Nanobody designs against a Labrys RelE/ParE family toxin

The starting design is a 113-residue nanobody (VHH) modelled against a largely helical face of a RelE/ParE family toxin from a Labrys type II toxin-antitoxin system. All structures and binding outcomes here come from computation, not measurement.

Target sequence: MTTRYEIFFRLNARSDLLSIYKHIAKAVAPKTAGSFVLGIEEFCRGLTQFPQRGIVRPGMRPGTRLAFYRRQVTISYFIDEENKRIVILEILGKGRDFEAALGIKNKNG

Starting design: EVQLVESGGGVVQPGGSLRLSCVASRITLSDSFMAWYRQTPGNQRDWLATIFDPGTALYADSVKGRFTVSRDNAKNTVYLQMNSLRPEDTALYYCRDQLLGYWGQGTLVTVSS

Folding the sequences together gives this model.
């Protein structure tokens, strides 16, 4: 039985999602941007089922884990055992990576 | 600290309408994804809708076509217009900043004859 955690988005992670929304809304469409951002949020909340599934890489701050949404978005987080929270630190990706994750064909260029 | 205060709940007959309000403090709604959830007896809180900007919202299938979310940035207020209400819409309704995760006390909607 998995321990129940709550998800907490730090201010930087919230700003990252706003930036992702704005980028996709301009590049594709606002509803597409909304669906993508809600997909990221839902993925993050799903970490509560298996909080330790994220990977640890050499050189990262101790305790920081990475999870990957659609191989295009990197989510860094740590597990705050004292408060039973998964703290989302950053949500990073590139514009082309978002378009690939959405299955959107590039214009001829 | 973020405060979200829901209001507008009440008792209504099936087929009726209600408009819920959510007044936010300590956040700027134009930079927020605001959402409505509802909770029936038990611990399940169901997502209903998220508004991303004045012209863009997404809805759960269970409420599409009956519920409309909107916001007034000048009043820092989010609205949920609920039409064609059914007994299964009876629940405690919460607004939420989608990401920050704060819950208010909620506003109770009871749909019954």
């Amino acid at each position: 039985m998995t321990t129940r955690y709550e998800i907490f988005f730090r201010l930087n992670a919230r700003s990252d999602l706003l930036s992702i929304y704005k980028h996709i809304a301009k590049a594709v469409a606002p509803k597409t941007a909304g669906s993508f951002v809600l997909g990221i949020e839902e993925f993050c909340r799903g970490l509560t089922q298996f909080p330790q599934r994220g990977i640890v890489r050499p050189g990262m701050r101790p305790g920081t884990r990475l999870a990957f949404y659609r191989r295009q978005v990197t989510i860094s987080y740590f597990i705050d055992e004292e408060n039973k929270r998964i703290v989302i630190l950053e949500i990073l990706g590139k514009g082309r990576d978002f378009e690939a994750a959405l299955g959107i064909k590039n214009k001829n260029g | 600290e973020v405060q979200l205060v829901e209001s507008g709940g009440g008792v209504v007959q099936p087929g009726g309408s209600l408009r819920l309000s959510c007044v936010a403090s300590r956040i700027t709604l134009s930079d927020s994804f605001m959402a409505w959830y509802r909770q029936t007896p038990g611990n399940q809180r169901d997502w209903l809708a998220t508004i991303f900007d004045p012209g863009t919202a997404l809805y759960a299938d269970s409420v599409k076509g009956r519920f409309t979310v909107s916001r007034d940035n000048a009043k820092n207020t989010v609205y949920l217009q609920m039409n064609s209400l059914r007994p299964e819409d009876t629940a405690l309704y919460y607004c939420r900043d989608q990401l920050l995760g704060y819950w208010g006390q909620g506003t109770l909607v009871t749909v019954s004859s």

Numbering is sequential along each chain, with no antibody scheme applied. In CDR1, binder Phe33 rests on target Leu18, Tyr21 and Val37, while Ser32 and the Asp31 backbone hydrogen-bond to target Arg14. Framework Trp47 joins CDR2 residues Thr50, Phe52 and Leu58 around target Leu38, and binder Thr56 meets target Pro30 and Lys31. In CDR3, Leu99 and Leu100 lie against target Arg14, while Arg96 and Gln98 sit by target Arg45. Each design applies script-chosen replacements to the incumbent, the best binder so far.

Design 1. On this prediction, Arg96 to Glu would make binding weaker. This CDR3 arginine sits near the like charge of target Arg45, so an acid looks attractive, but the glutamate only grazes Arg45 and forms no salt bridge. The contacts do not explain the loss. The starting design remains the incumbent.

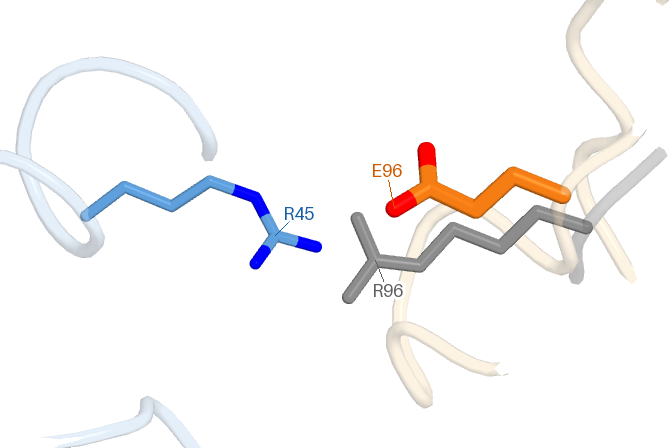
Arg96 to Glu beside target Arg45, with the old side chain gray, the new one orange and the target residue blue. Dashes in these pictures mark polar contacts in a single prediction; only those that persist from model to model count as bonds in the text.

Design 2. Phe52 to Asn, Leu58 to Tyr and Gln98 to His together are likely a large setback. In the incumbent, Phe52 covers target Tyr21, Gly34 and Leu38, Leu58 covers target Gly34, Ser35 and Leu38, and Gln98 touches Leu38 while its backbone hydrogen-bonds to target Arg45. The variant cannot be placed reliably. Putting polar asparagine on a hydrophobic patch is a plausible cost, but the replacements are not separated here.

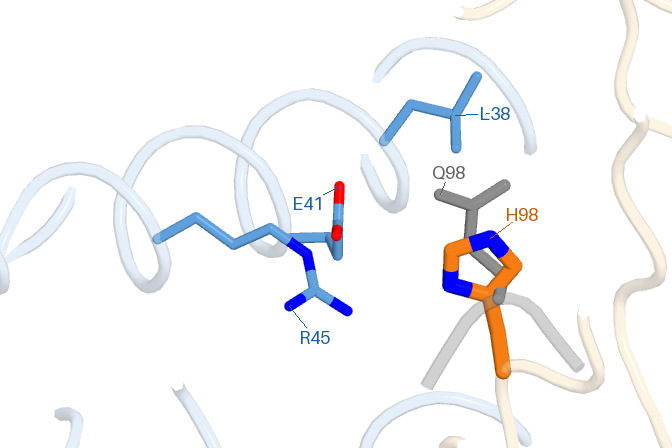
Gln98 to His, overlaid on the earlier pose, with target Leu38, Glu41 and Arg45.

Design 3. With Phe33 to Tyr, Phe52 to Arg and Leu100 to Phe, predicted binding gets much worse. Both binder phenylalanines that flank target Tyr21 become more polar, and the residue against target Arg14 grows. No dependable pose emerges, so the cost of burying a hydroxyl or a charge is only a possible explanation.

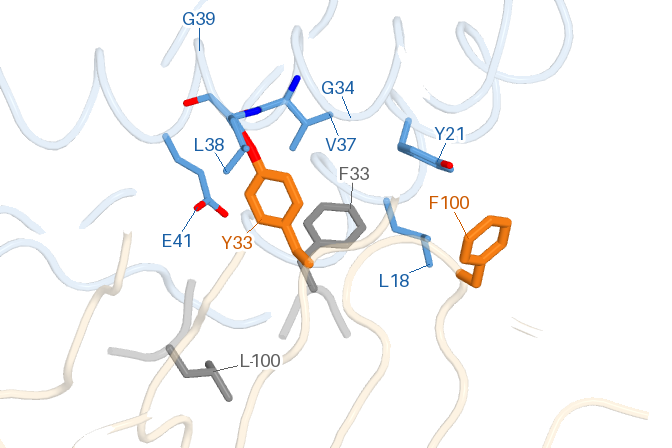
Phe33 to Tyr and Leu100 to Phe, with target residues including Leu18, Tyr21, Val37 and Leu38.

Design 4. Phe33 to Trp, Leu58 to Ser and Leu99 to Trp would, on this prediction, make binding far weaker. Bulky indoles replace side chains already fitted against the target, Phe33 at Leu18, Tyr21 and Val37, and Leu99 at Arg14 and Leu17. Serine offers target Leu38 little nonpolar surface. Crowding and lost packing may both contribute, though the variant's position is too uncertain to show either.

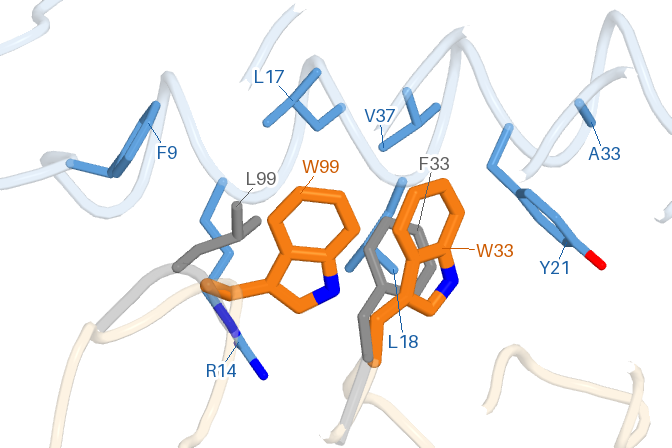
Leu99 to Trp and Phe33 to Trp, overlaid on the earlier pose, with target residues including Phe9, Arg14, Leu17 and Tyr21.

Design 5. Phe52 to Tyr alone is likely a large setback. Just one hydroxyl is added to the ring lying on target Tyr21, Gly34 and Leu38, yet the complex loses its well-defined arrangement. The site probably lacks either room or a hydrogen-bond partner for that group.

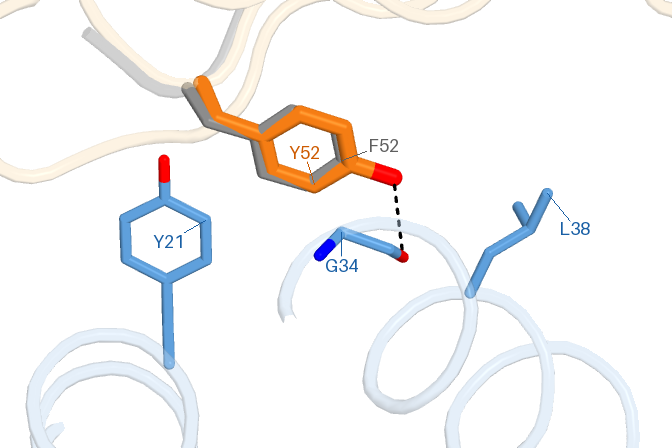
Phe52 to Tyr with target Tyr21, Gly34 and Leu38.

Design 6. When it comes to Phe52 to Trp, Leu58 to Met and Leu99 to Pro, modelled binding gets much worse. Both CDR2 replacements reshape the surface facing target Leu38, while proline constrains the CDR3 backbone and removes the leucine that meets target Arg14 and Leu17. Without a trustworthy pose, the new contacts are unknown, and any of these changes could be responsible.

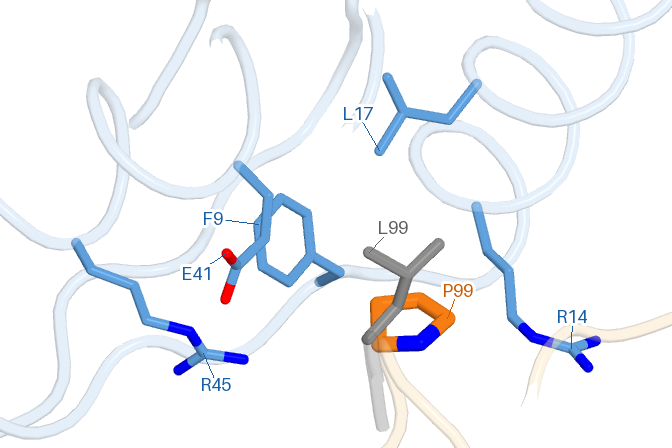
Leu99 to Pro, overlaid on the earlier pose, with target Phe9, Arg14, Leu17, Glu41 and Arg45.

Design 7. On this prediction, Leu58 to Tyr by itself would make binding far weaker. The leucine lies along the target helix at Gly34, Ser35 and Leu38, and the tyrosine variant finds no convincing placement. A long, rigid ring may not fit so close to the helix. This replacement could be enough to account for design 2, though that does not clear the others made there.

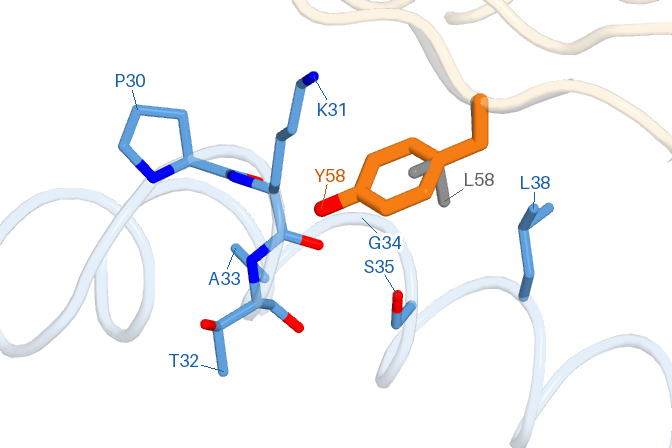
Leu58 to Tyr, overlaid on the earlier pose, with target Pro30 through Ser35 and Leu38.

Design 8. Leu100 to Ser is likely an improvement. The CDR3 leucine leans on target Arg14, whereas serine hardly reaches it, and neighbouring binder Leu99 gains contact with target Leu18. A small polar residue may suit the charged surroundings and let the loop settle. This design becomes the incumbent, carrying Ser100 forward.

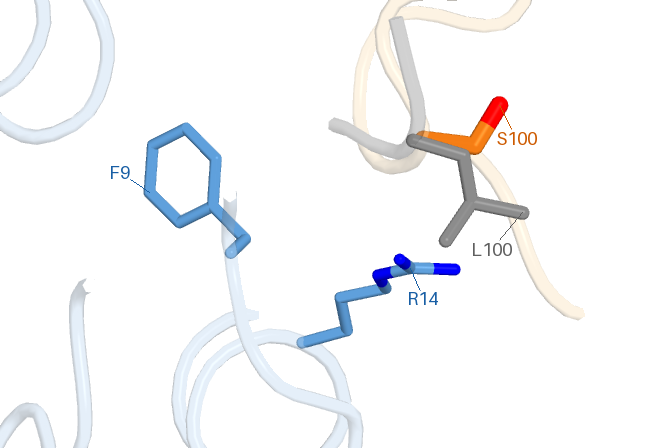
Leu100 to Ser with target Phe9 and Arg14.

Design 9. With Asp31 to Asn, predicted binding stays about where it was. In the current pose this CDR1 residue only brushes target Leu18, as acid or amide, so its charge seems unimportant. A hydrogen bond appears between binder Asp53 and target Tyr21 without evident benefit. The incumbent keeps Asp31.

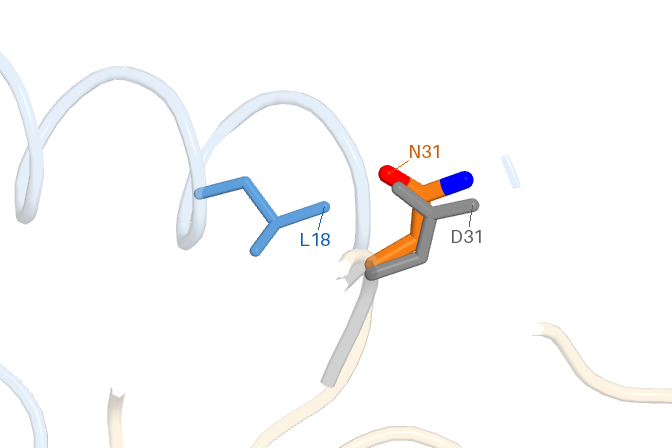
Asp31 to Asn with target Leu18.

Design 10. Phe33 to His is predicted to make binding far weaker. Histidine keeps target Val37 and hydrogen-bonds to target Glu41, but gives up Leu18 and Tyr21. Binder Phe52 also loses target Val37, while the Asp53 bond to target Tyr21 appears again. The new polar contacts apparently cannot repay the lost hydrophobic packing, and Phe33 stays.

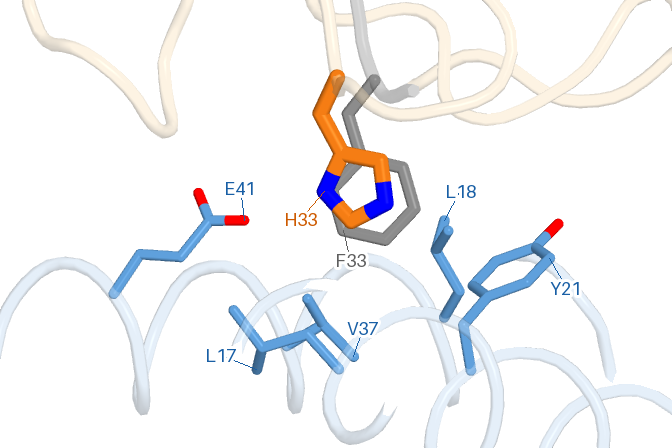
Phe33 to His with target Leu17, Leu18, Tyr21, Val37 and Glu41.

Design 11. Gly101 to Glu is likely an improvement. The glycine has no lasting target contact, whereas glutamate lies against Phe8 on a target strand, despite the like charge of target Glu6 nearby. Elsewhere in CDR3, Asp97 gains a salt bridge to target Arg14, Gln98 meets target Leu38, and Leu99 trades target Leu18 for Phe9. Binder Phe52 loses target Val37. The benefit may come from reseating the loop as much as from the new side chain. Glu101 joins Ser100 in the incumbent.

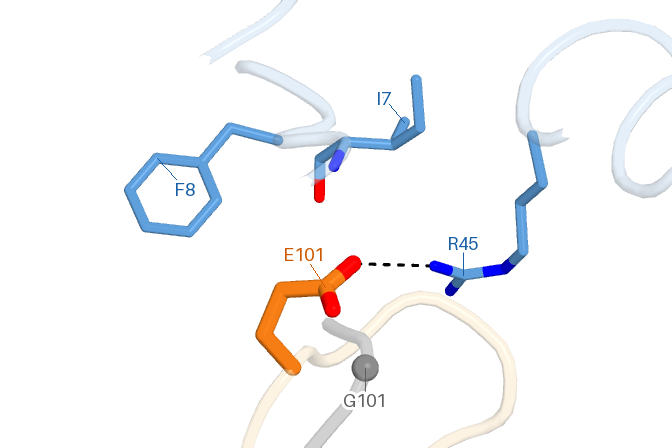
Gly101 to Glu with target Ile7, Phe8 and Arg45.

Design 12. As for Leu58 to Phe, computed binding gets worse. The ring retains the leucine's current contacts with target Lys31, Gly34 and Ser35 and adds Leu38. Binder Phe52 regains target Val37, and binder Gln98 exchanges packing on target Leu38 for a hydrogen bond to Glu41. Extra contact does not help, perhaps because the ring disturbs its neighbours. The incumbent stands.

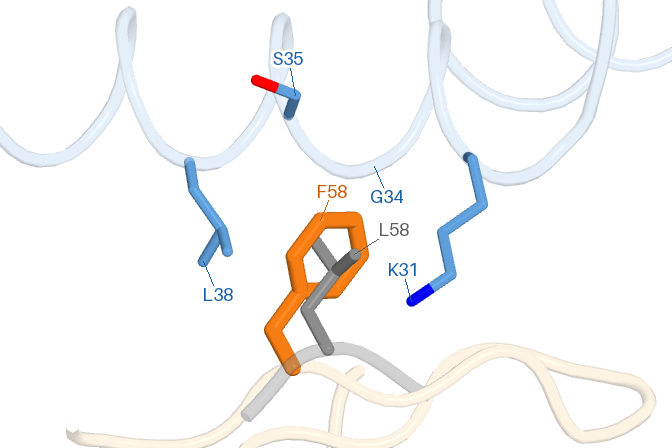
Leu58 to Phe with target Lys31, Gly34, Ser35 and Leu38.

Design 13. On this prediction, Leu58 to Trp would make binding far weaker. Tryptophan touches the same target residues as phenylalanine does, so the contacts alone do not explain the drop. Taken with designs 7 and 12, it suggests that this stretch of helix accommodates leucine better than a bulky aromatic. Leu58 stays.

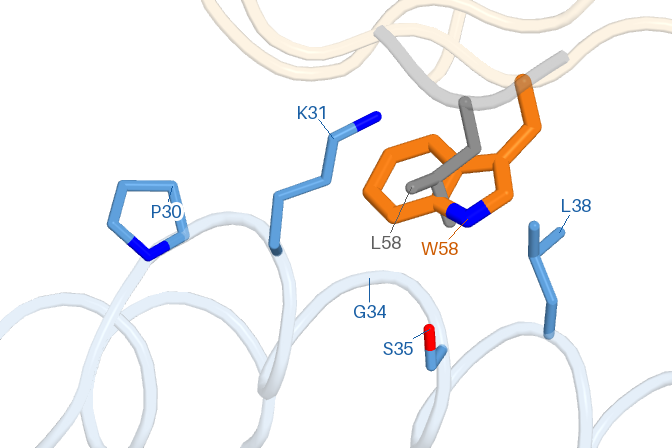
Leu58 to Trp with target Pro30, Lys31, Gly34, Ser35 and Leu38.

Design 14. Phe52 to Met is likely a wash. Methionine preserves contact with target Tyr21, Gly34 and Leu38 and adds Val37. Binder Asp53 engages target Tyr21, Leu58 lets go of target Ser35, and Glu101 shifts from target Phe8 to Glu6. Set beside the tyrosine result, this suggests that nonpolar character matters more here than aromaticity. The incumbent retains Phe52.

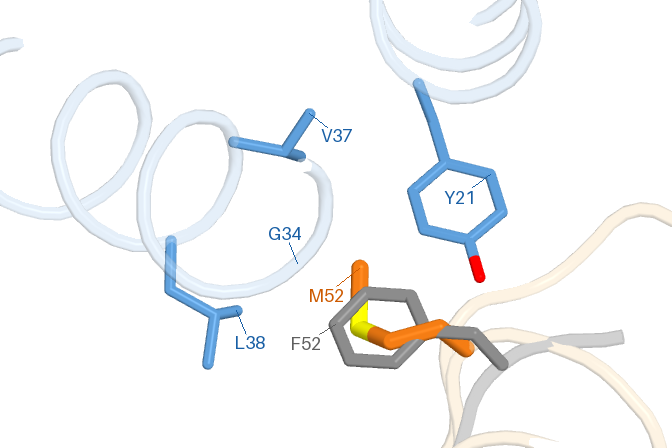
Phe52 to Met with target Tyr21, Gly34, Val37 and Leu38.

Design 15. With Arg96 to Phe, Leu99 to Tyr and Glu101 to Pro, predicted binding gets much worse. Phe96 removes the like charge near target Arg45 but scarcely reaches it. Tyr99 keeps the leucine's contacts with target Phe9, Arg14, Leu17 and Glu41, and Pro101 stays on target Phe8. Despite gains elsewhere, binder Phe33, Leu58 and Gln98 lose target Leu17, Lys31 and Leu38, respectively. A bulkier, stiffer CDR3 may shift the whole binder, but no single replacement can be blamed, and none is kept.

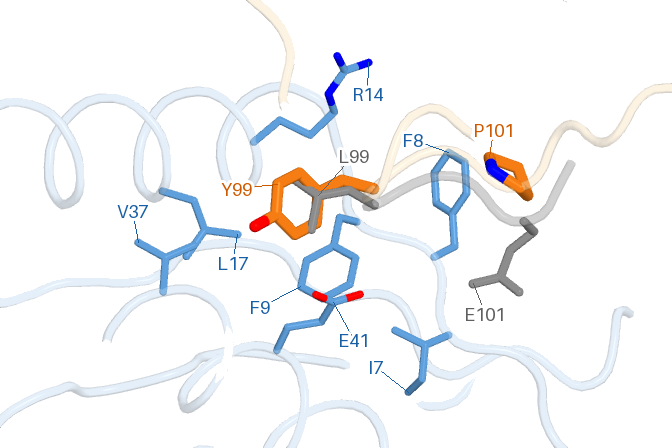
Leu99 to Tyr and Glu101 to Pro, with target residues including Phe8, Phe9, Arg14, Leu17 and Glu41.

Design 16. On this prediction, Gln98 to Leu, Ser100 to Gly and Tyr102 to His would make binding stronger. Leu98 keeps the glutamine's packing against target Leu38 and Glu41 and its backbone hydrogen bond to Arg45. Gly100 makes its own backbone bond to target Arg45, which serine only skims. Position 102 has no persistent target contact either way. Binder Trp47 and Phe52 gain target Leu38 and Val37, respectively, and Asp53 bonds to target Tyr21, while Phe33 loses target Leu17. Leucine may better match the nonpolar patch, and glycine may free the backbone to turn, but their contributions are not isolated. All three replacements enter the incumbent.

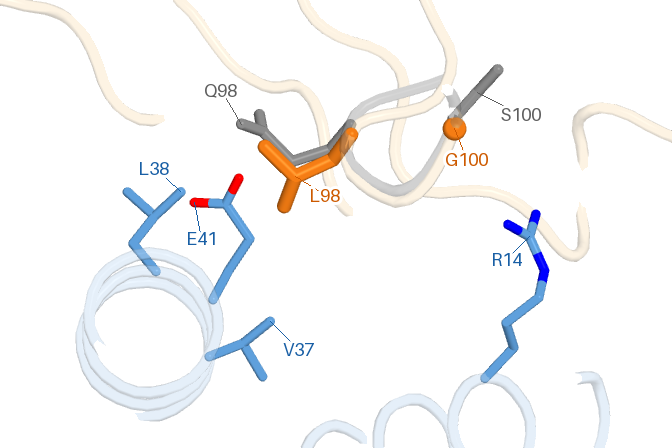
Gln98 to Leu and Ser100 to Gly, with target Arg14, Val37, Leu38 and Glu41.

Design 16 is the best overall, with a confidently modelled interface and far better predicted binding than the start. Its net replacements all lie in CDR3: Gln98 to Leu, Leu100 to Gly, Gly101 to Glu and Tyr102 to His.

Final design: EVQLVESGGGVVQPGGSLRLSCVASRITLSDSFMAWYRQTPGNQRDWLATIFDPGTALYADSVKGRFTVSRDNAKNTVYLQMNSLRPEDTALYYCRDLLGEHWGQGTLVTVSS

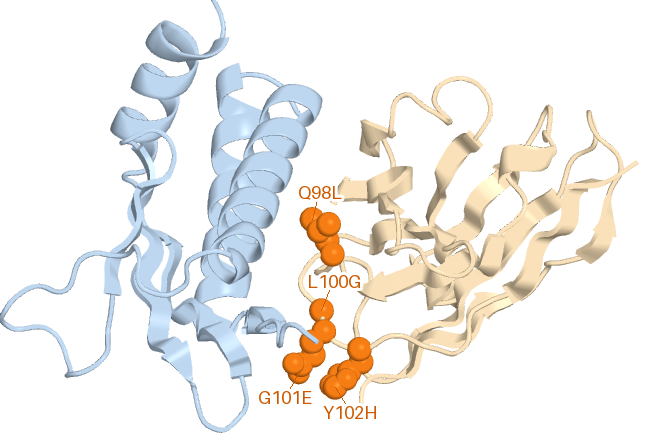
The whole final complex, with the target pale blue, the binder pale orange and side chains that differ from the start as orange spheres.

The predictions favor a binder that covers target Leu18, Tyr21, Gly34, Val37 and Leu38 with well-fitted nonpolar side chains: phenylalanine at 33, phenylalanine or methionine at 52, and leucine at 58, supported by Trp47. In CDR3 they favor Leu99 against target Phe9, Arg14 and Leu17, a small residue at 100, and glutamate over glycine at 101, beside target Phe8. The best model also has Leu98 on target Leu38, a salt bridge from Asp97 to target Arg14, and backbone hydrogen bonds to target Arg45, though none is tested alone.

The predictions disfavor histidine at binder position 33, tyrosine at 52, aromatics at 58 and charge reversal at 96. Aromatics or proline at 99 also fare poorly, but appear only alongside other replacements. On this target, an added contact or hydrogen bond is not expected to help if it disturbs the hydrophobic fit.